Side-chain replacements in a minibinder against a DUF3791 domain-containing protein

The target is a DUF3791 domain-containing protein from Prevotellaceae.

Target sequence: MDKIRYINMCITQFGKAFGMPSDMSFNYLKEHKALDFIDECYAAEHLLSLDDAIHDMLIISRRNGGTI

Starting binder sequence: MSLLELMEEFVENLQQFKKGEKGGSKKALENVLKMLEKAIKAVKNGDIDPDKIDVYIELHFYITKRILKKNAFKDEDGEELFEELDEILDELD

All structures here are computed, and each outcome reflects the scoring of a predicted interface, not a measurement.

Round 1 makes the binder replacements p.Ala42Leu/p.Ile63Val/p.Arg66Leu and scores below the parent, the best design so far. In the parent's third helix, Ile63 rests against target Phe37, Cys41, Ala44 and Leu48, while Arg66 forms salt bridges with target Asp52 and Asp56. Valine is shorter and leucine uncharged, but the variant has no reliable pose, and the effects cannot be separated.

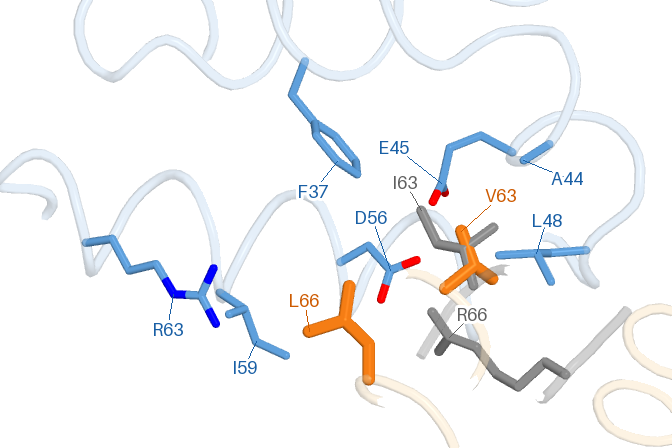
Replacements p.Ile63Val/p.Arg66Leu near target Phe37, Leu48 and Asp56, with old side chains gray, new ones orange and target residues blue. In every panel, a dashed line is a polar contact in that particular model; a bond that most other predictions lack is treated as absent in the text.

Round 2, p.Ala28Leu/p.Lys34Tyr/p.Arg66Val, is also inferior by the score. In the binder's second helix, Ala28 grazes target Leu47 and Lys34 lies against target Ala43. Both become bulkier as position 66 again loses its charge, and the complex is not confidently modelled.

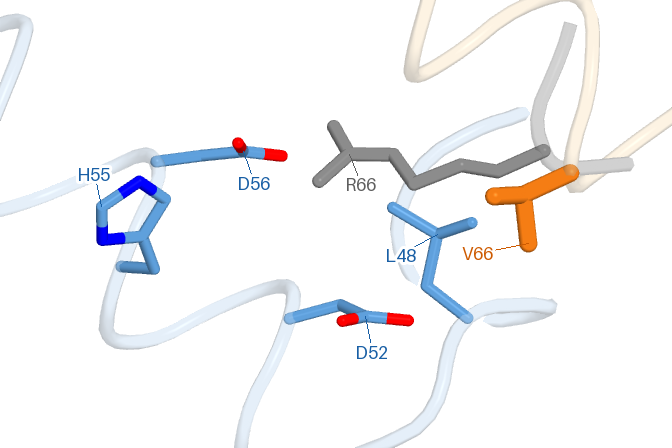
Replacement p.Arg66Val beside target Leu48, Asp52 and Asp56.

In round 3, p.Met35Phe/p.Asn45Ser scores below the parent and leaves the binder's placement uncertain. Binder Met35 lies against target Cys41 and Ala44, whereas binder Asn45 has no regular partner, so suspicion falls on the phenylalanine.

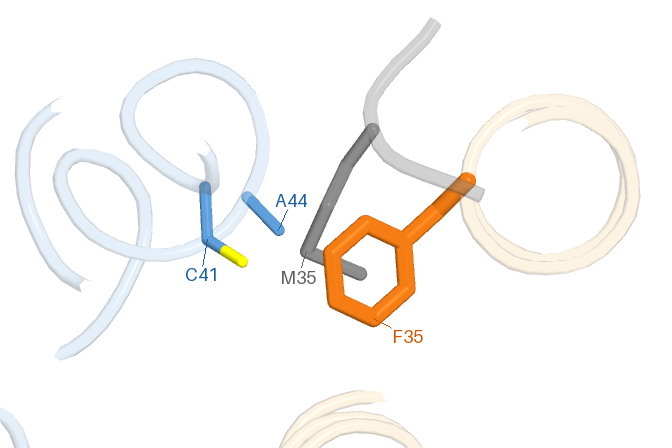
Replacement p.Met35Phe beside target Cys41 and Ala44.

Round 4 tests p.Met35Phe alone, and it too is inferior. This one change suffices to unsettle the pose. A rigid ring probably fits these small target residues less well than a flexible, unbranched methionine does.

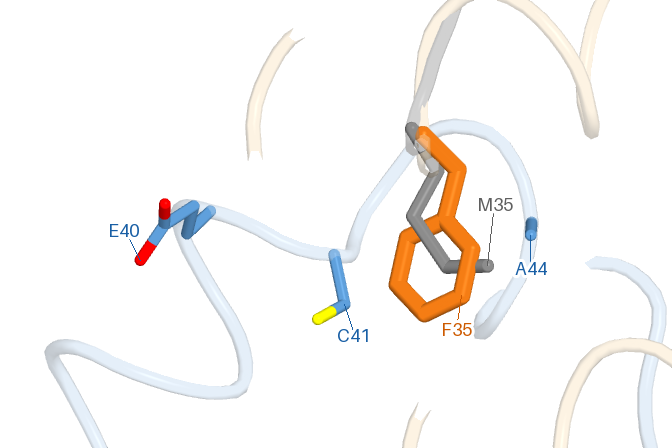
Replacement p.Met35Phe, overlaid on the parent's pose, near target Glu40, Cys41 and Ala44.

Round 5, p.Ile57Phe/p.Asn71Phe, scores above the parent. Neither third-helix position touches the target consistently, before or after. Elsewhere, binder Asn31 gains a hydrogen bond to the backbone of target Ala43, binder Glu58 pairs with target Arg63, and binder Lys38 no longer sits near the like-charged target Lys3, although binder Tyr56 leaves target Phe37. The benefit seems indirect, and both phenylalanines enter the new parent.

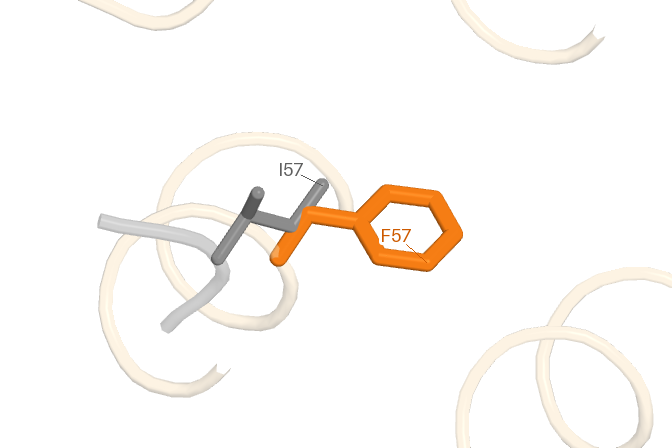
Replacement p.Ile57Phe, with no target residue near enough to draw.

In round 6, p.Glu58Asn is inferior by the score. Neutral asparagine cannot keep the salt bridge to target Arg63, and no dependable pose emerges. The lost charge may matter, as may asparagine's weaker tendency to form a helix.

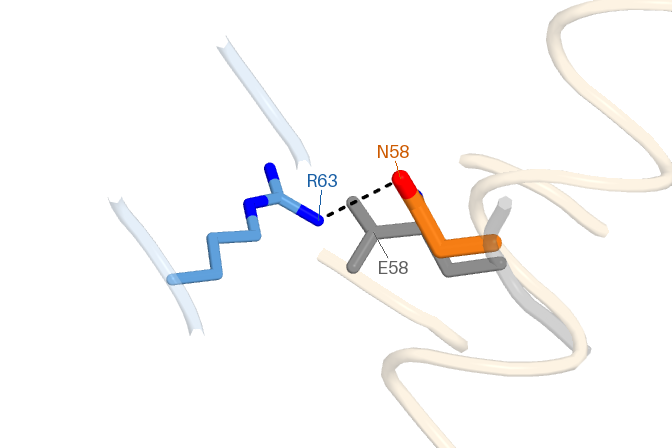
Replacement p.Glu58Asn beside target Arg63.

Round 7 combines p.Ala28Val/p.Asn31Tyr/p.Arg66Lys and scores below the parent, with the docking unresolved. A large ring replaces binder Asn31, which lay against target Ala43 and Leu47. Lysine preserves the charge facing target Asp52 and Asp56, though with fewer hydrogen-bond donors than arginine. Any of the three changes could be responsible.

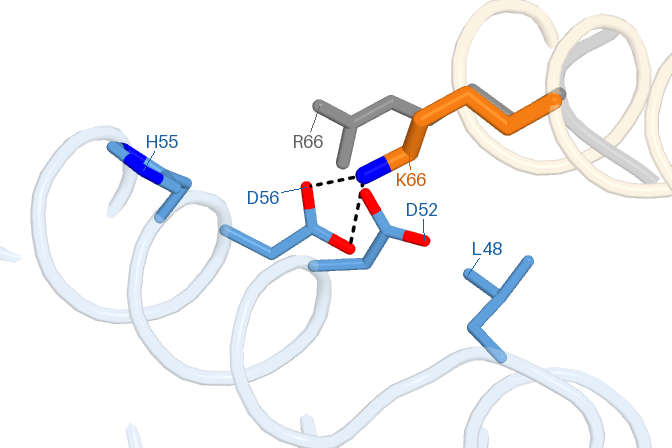
Replacement p.Arg66Lys near target Leu48, Asp52 and Asp56.

The round 8 variant, p.Ala28Arg/p.Lys34Glu/p.Ile63Met, scores far below the parent. Binder positions 28 and 34 had only glancing contacts, whereas Ile63 sat amid the target's nonpolar patch around Phe37. Methionine is nonpolar but differently shaped; with two charge changes alongside it and no trustworthy pose, the cause remains open.

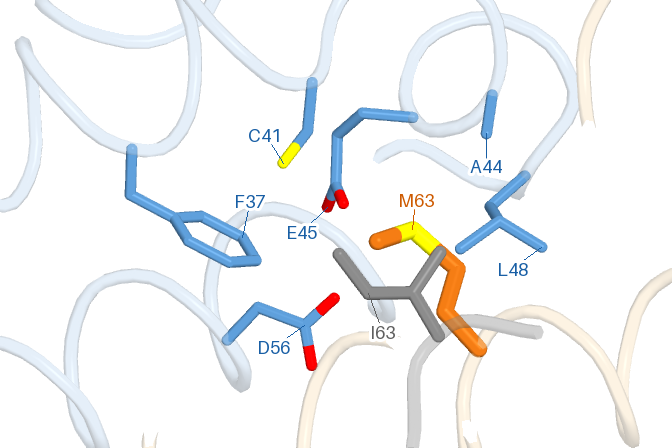
Replacement p.Ile63Met among target Phe37, Cys41, Ala44 and Leu48.

Round 9, p.Met35Val/p.Ala39Lys/p.Ile63Asn, is greatly inferior, and again the binder cannot be placed with confidence. Binder Met35 and Ile63 both covered target Cys41 and Ala44. Shortening one and making the other polar plausibly undermines that packing, although the lysine near target Glu40 may contribute.

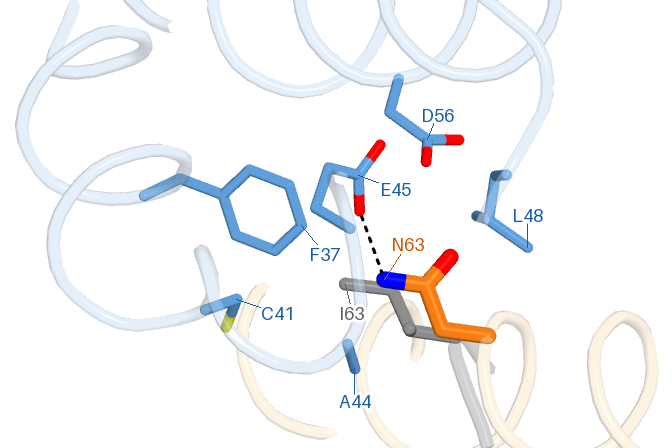
Replacement p.Ile63Asn among target Phe37, Cys41, Ala44 and Leu48.

In round 10, p.Arg66Phe alone scores far below the parent and yields no reliable complex. Arginine offers a hydrocarbon stem to target Leu48 and a positive tip to target Asp52 and Asp56. Phenylalanine could supply only the nonpolar contact, which suggests that the salt bridges matter.

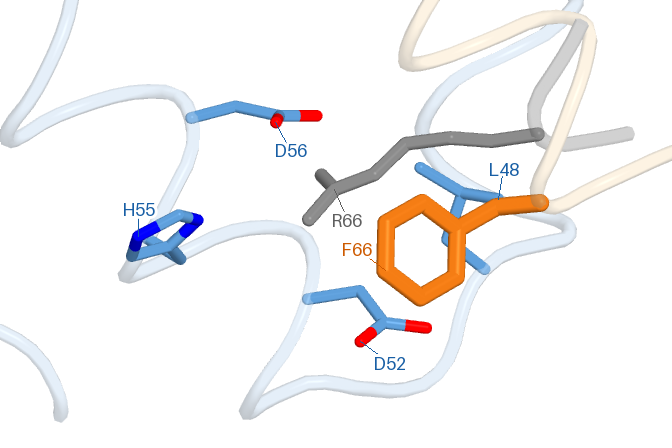
Replacement p.Arg66Phe near target Leu48, Asp52 and Asp56.

Round 11 introduces p.Ala42Lys, which is superior by the score. Alanine at this second-helix position made no steady contact, but lysine is long enough to form a salt bridge with target Glu40. The added charge pair likely explains the gain, and Lys42 is carried forward.

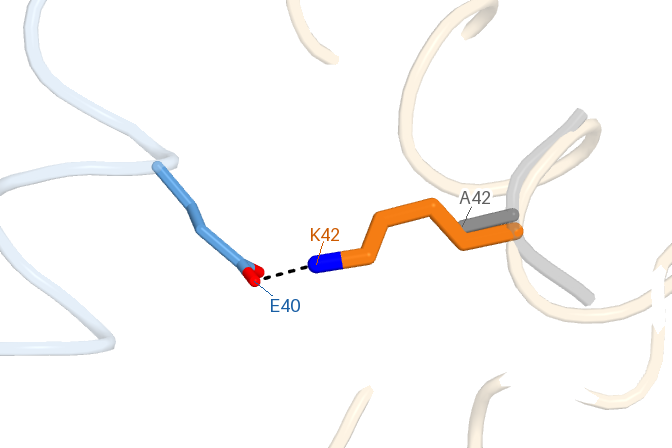
Replacement p.Ala42Lys beside target Glu40.

With p.Ala28Phe/p.Ile63Val/p.Lys70Glu, round 12 scores far below the parent. It adds bulk beside target Leu47, trims the side chain resting on target Phe37, and removes the lysine that hydrogen-bonds to the backbone of target Leu47. Glutamate cannot donate that bond, but the uncertain pose singles out no cause.

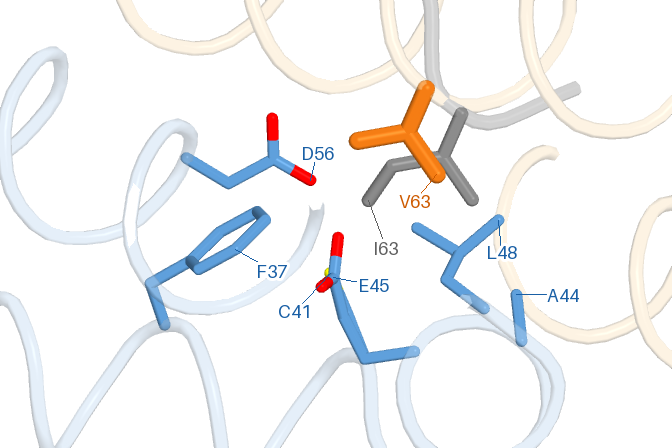
Replacement p.Ile63Val among target Phe37, Cys41 and Ala44.

Round 13, p.Asn31Ser/p.Arg66Tyr, is much inferior and produces no convincing pose. Serine offers less surface to target Ala43 and Leu47, and tyrosine has no charge for the target aspartates. The result resembles that of phenylalanine at position 66, though tyrosine is not tested alone.

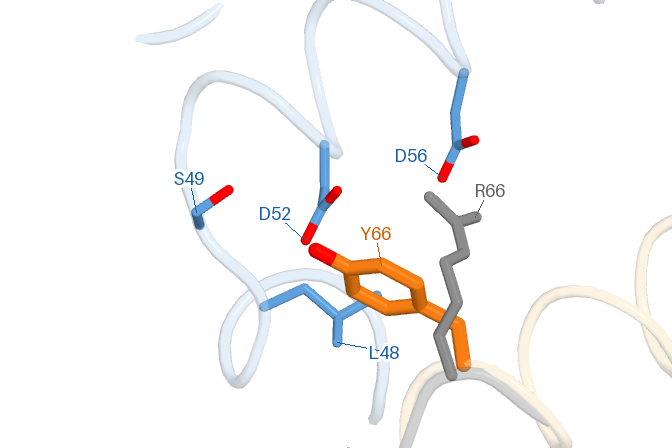
Replacement p.Arg66Tyr, overlaid on the parent's pose, near target Leu48, Asp52 and Asp56.

In round 14, p.Leu59Met/p.Lys70Val scores below the parent. Binder Met59 keeps leucine's contacts with target Phe37, Ile59 and Ile60. Binder Val70, however, loses the hydrogen bond to the backbone of target Leu47, and binder Arg66 loses its salt bridge to target Asp52. These polar losses are the likelier explanation.

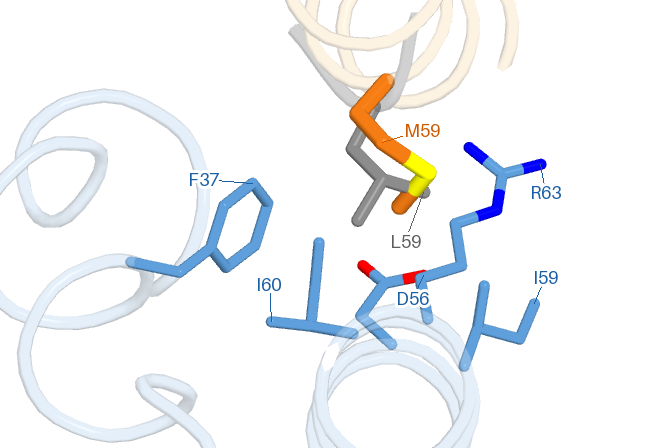
Replacement p.Leu59Met against target Phe37, Ile59 and Ile60.

Round 15, p.Asn31Thr, scores far above the parent. Threonine gives up the hydrogen bond to target Ala43 and the contact with target Leu47, and instead nestles against target Ala43 and Ala44, which may suit its methyl group. In a binder loop, Asp51 gains a backbone hydrogen bond to target Arg63, and Lys52 meets target Arg63 and Asn64. Binder Ile63 leaves target Ala44, and the binder's Glu58 salt bridge disappears, so that bridge appears dispensable here. Thr31 is retained.

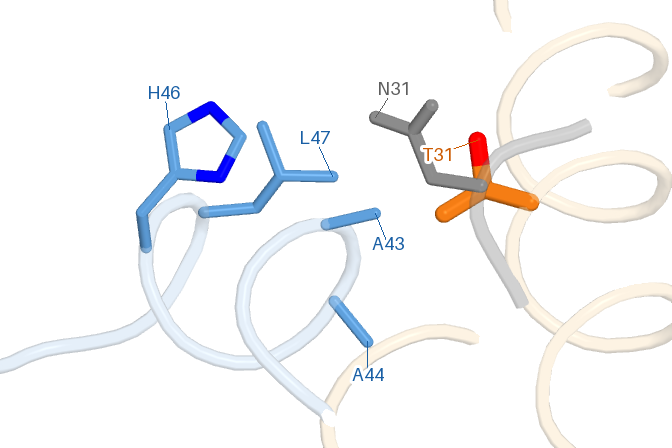
Replacement p.Asn31Thr near target Ala43, Ala44 and Leu47.

The round 16 variant, p.Lys38Asn/p.Leu81Val/p.Glu84Gln, is superior by the score and becomes the parent. Binder Lys38 only brushed target Glu40, whereas the shorter asparagine hydrogen-bonds to it. The other two positions, in the fourth helix, have no steady target contact, so the new bond is a plausible but unproven cause.

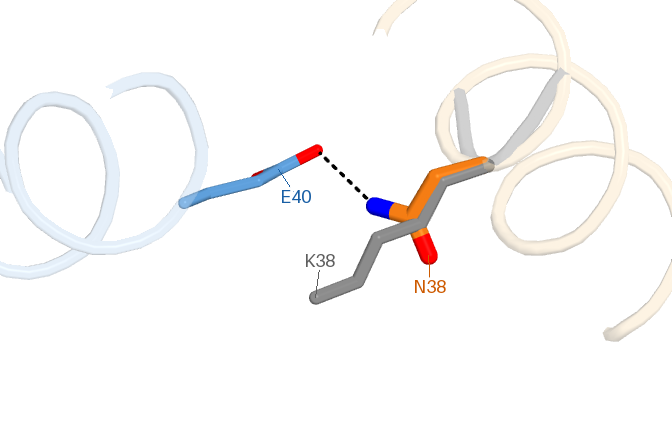
Replacement p.Lys38Asn beside target Glu40.

Round 17, p.Tyr62Ser/p.Ile67Val/p.Asp75Gly, scores above the parent, and all three replacements are kept. Binder Val67 holds isoleucine's contacts with target Ala44 and Leu48 but not Leu47, while positions 62 and 75 lack steady partners. Binder Met35 regains target Ala44, but binder Ile63 leaves target Cys41 and binder Arg66 packs less against target Asp52. These shifts do not clearly explain the gain.

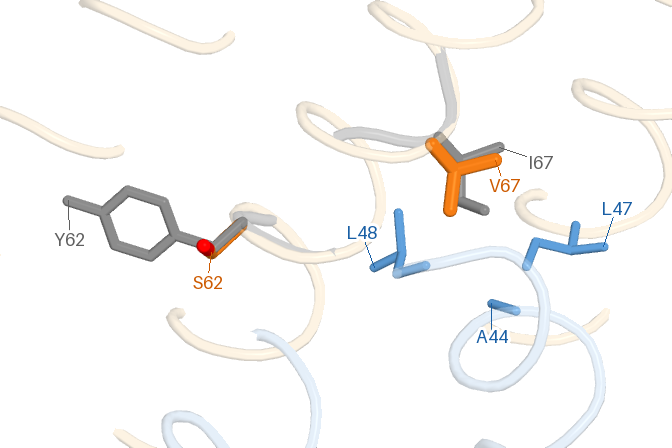
Replacements p.Ile67Val/p.Tyr62Ser, with target Ala44, Leu47 and Leu48.

In round 18, p.Ala39Asn scores far below the parent. Like alanine, asparagine only skims target Glu40, but its binder neighbors suffer: Asn38 loses its hydrogen bond to that glutamate and Lys42 its packing against it. Binder Asp51 also loses its bond to target Arg63. Recovered contacts at binder Glu58 and Ile63 do not compensate. Alanine probably supports this stretch of helix better.

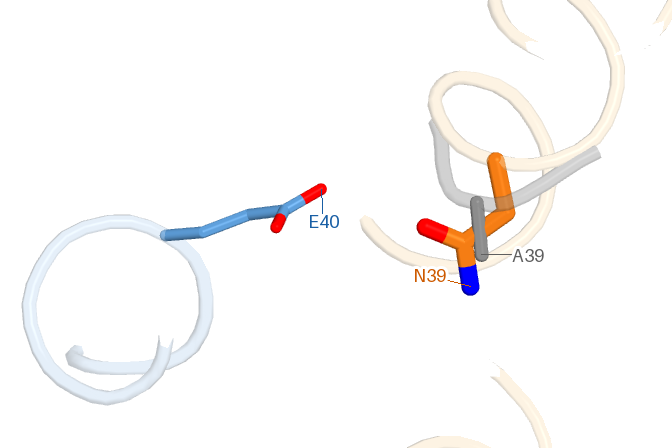
Replacement p.Ala39Asn near target Glu40.

Round 19, p.Val67Lys, is far inferior by the score. Valine sat against target Ala44 and Leu48, whereas lysine makes only faint contact with target Leu47 and Leu48. Binder Met35 and Phe71 lose their packing on target Ala44 and Leu47, respectively, despite added contacts at binder Ile63 and Arg66. A charged side chain seems poorly suited to this nonpolar surface.

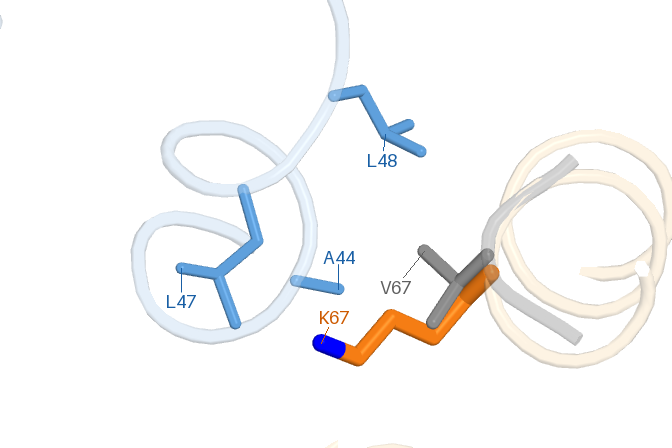
Replacement p.Val67Lys near target Ala44, Leu47 and Leu48.

The best design overall comes from round 17. It combines the replacements of rounds 5, 11, 15, 16 and 17, scores far above the starting design and has a confidently predicted interface.

Final binder sequence: MSLLELMEEFVENLQQFKKGEKGGSKKALETVLKMLENAIKKVKNGDIDPDKIDVYFELHFSITKRVLKKFAFKGEDGEEVFEQLDEILDELD

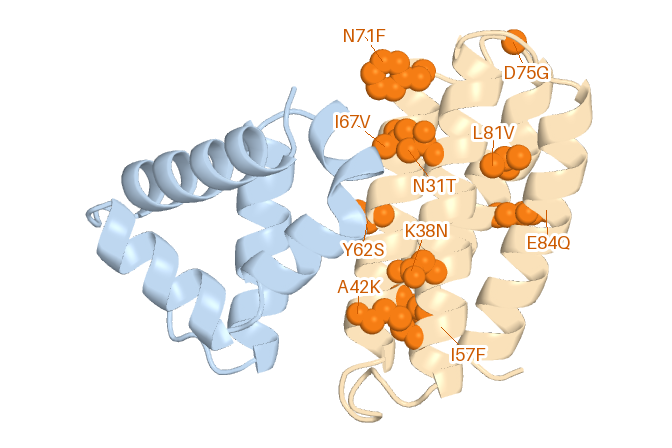
The final complex, with the target pale blue, the binder pale orange and side chains that differ from the start as orange spheres.

Against this target, the predictions favor a nonpolar center bordered by matched polar groups. Binder Thr31, Met35 and Val67 gather around target Ala44, where small or flexible side chains appear to fit. Binder Tyr56, Leu59, His60 and Ile63 cover target Phe37, and binder Phe71 rests on target Leu47, although not all of these positions were varied individually.

At the border, the predictions favor binder Arg66 facing target Asp52 and Asp56, and binder Lys70 donating a hydrogen bond to the backbone of target Leu47. Target Glu40 is met by the positive Lys42 and the hydrogen-bond donors Asn38 and Tyr56 of the binder, while target Arg63 is met by the backbone of binder Asp51 and the acidic binder Asp54. The replacements most clearly disfavored, because each was tested alone, are phenylalanine at binder position 35 or 66, asparagine at 39 or 58, and lysine at 67.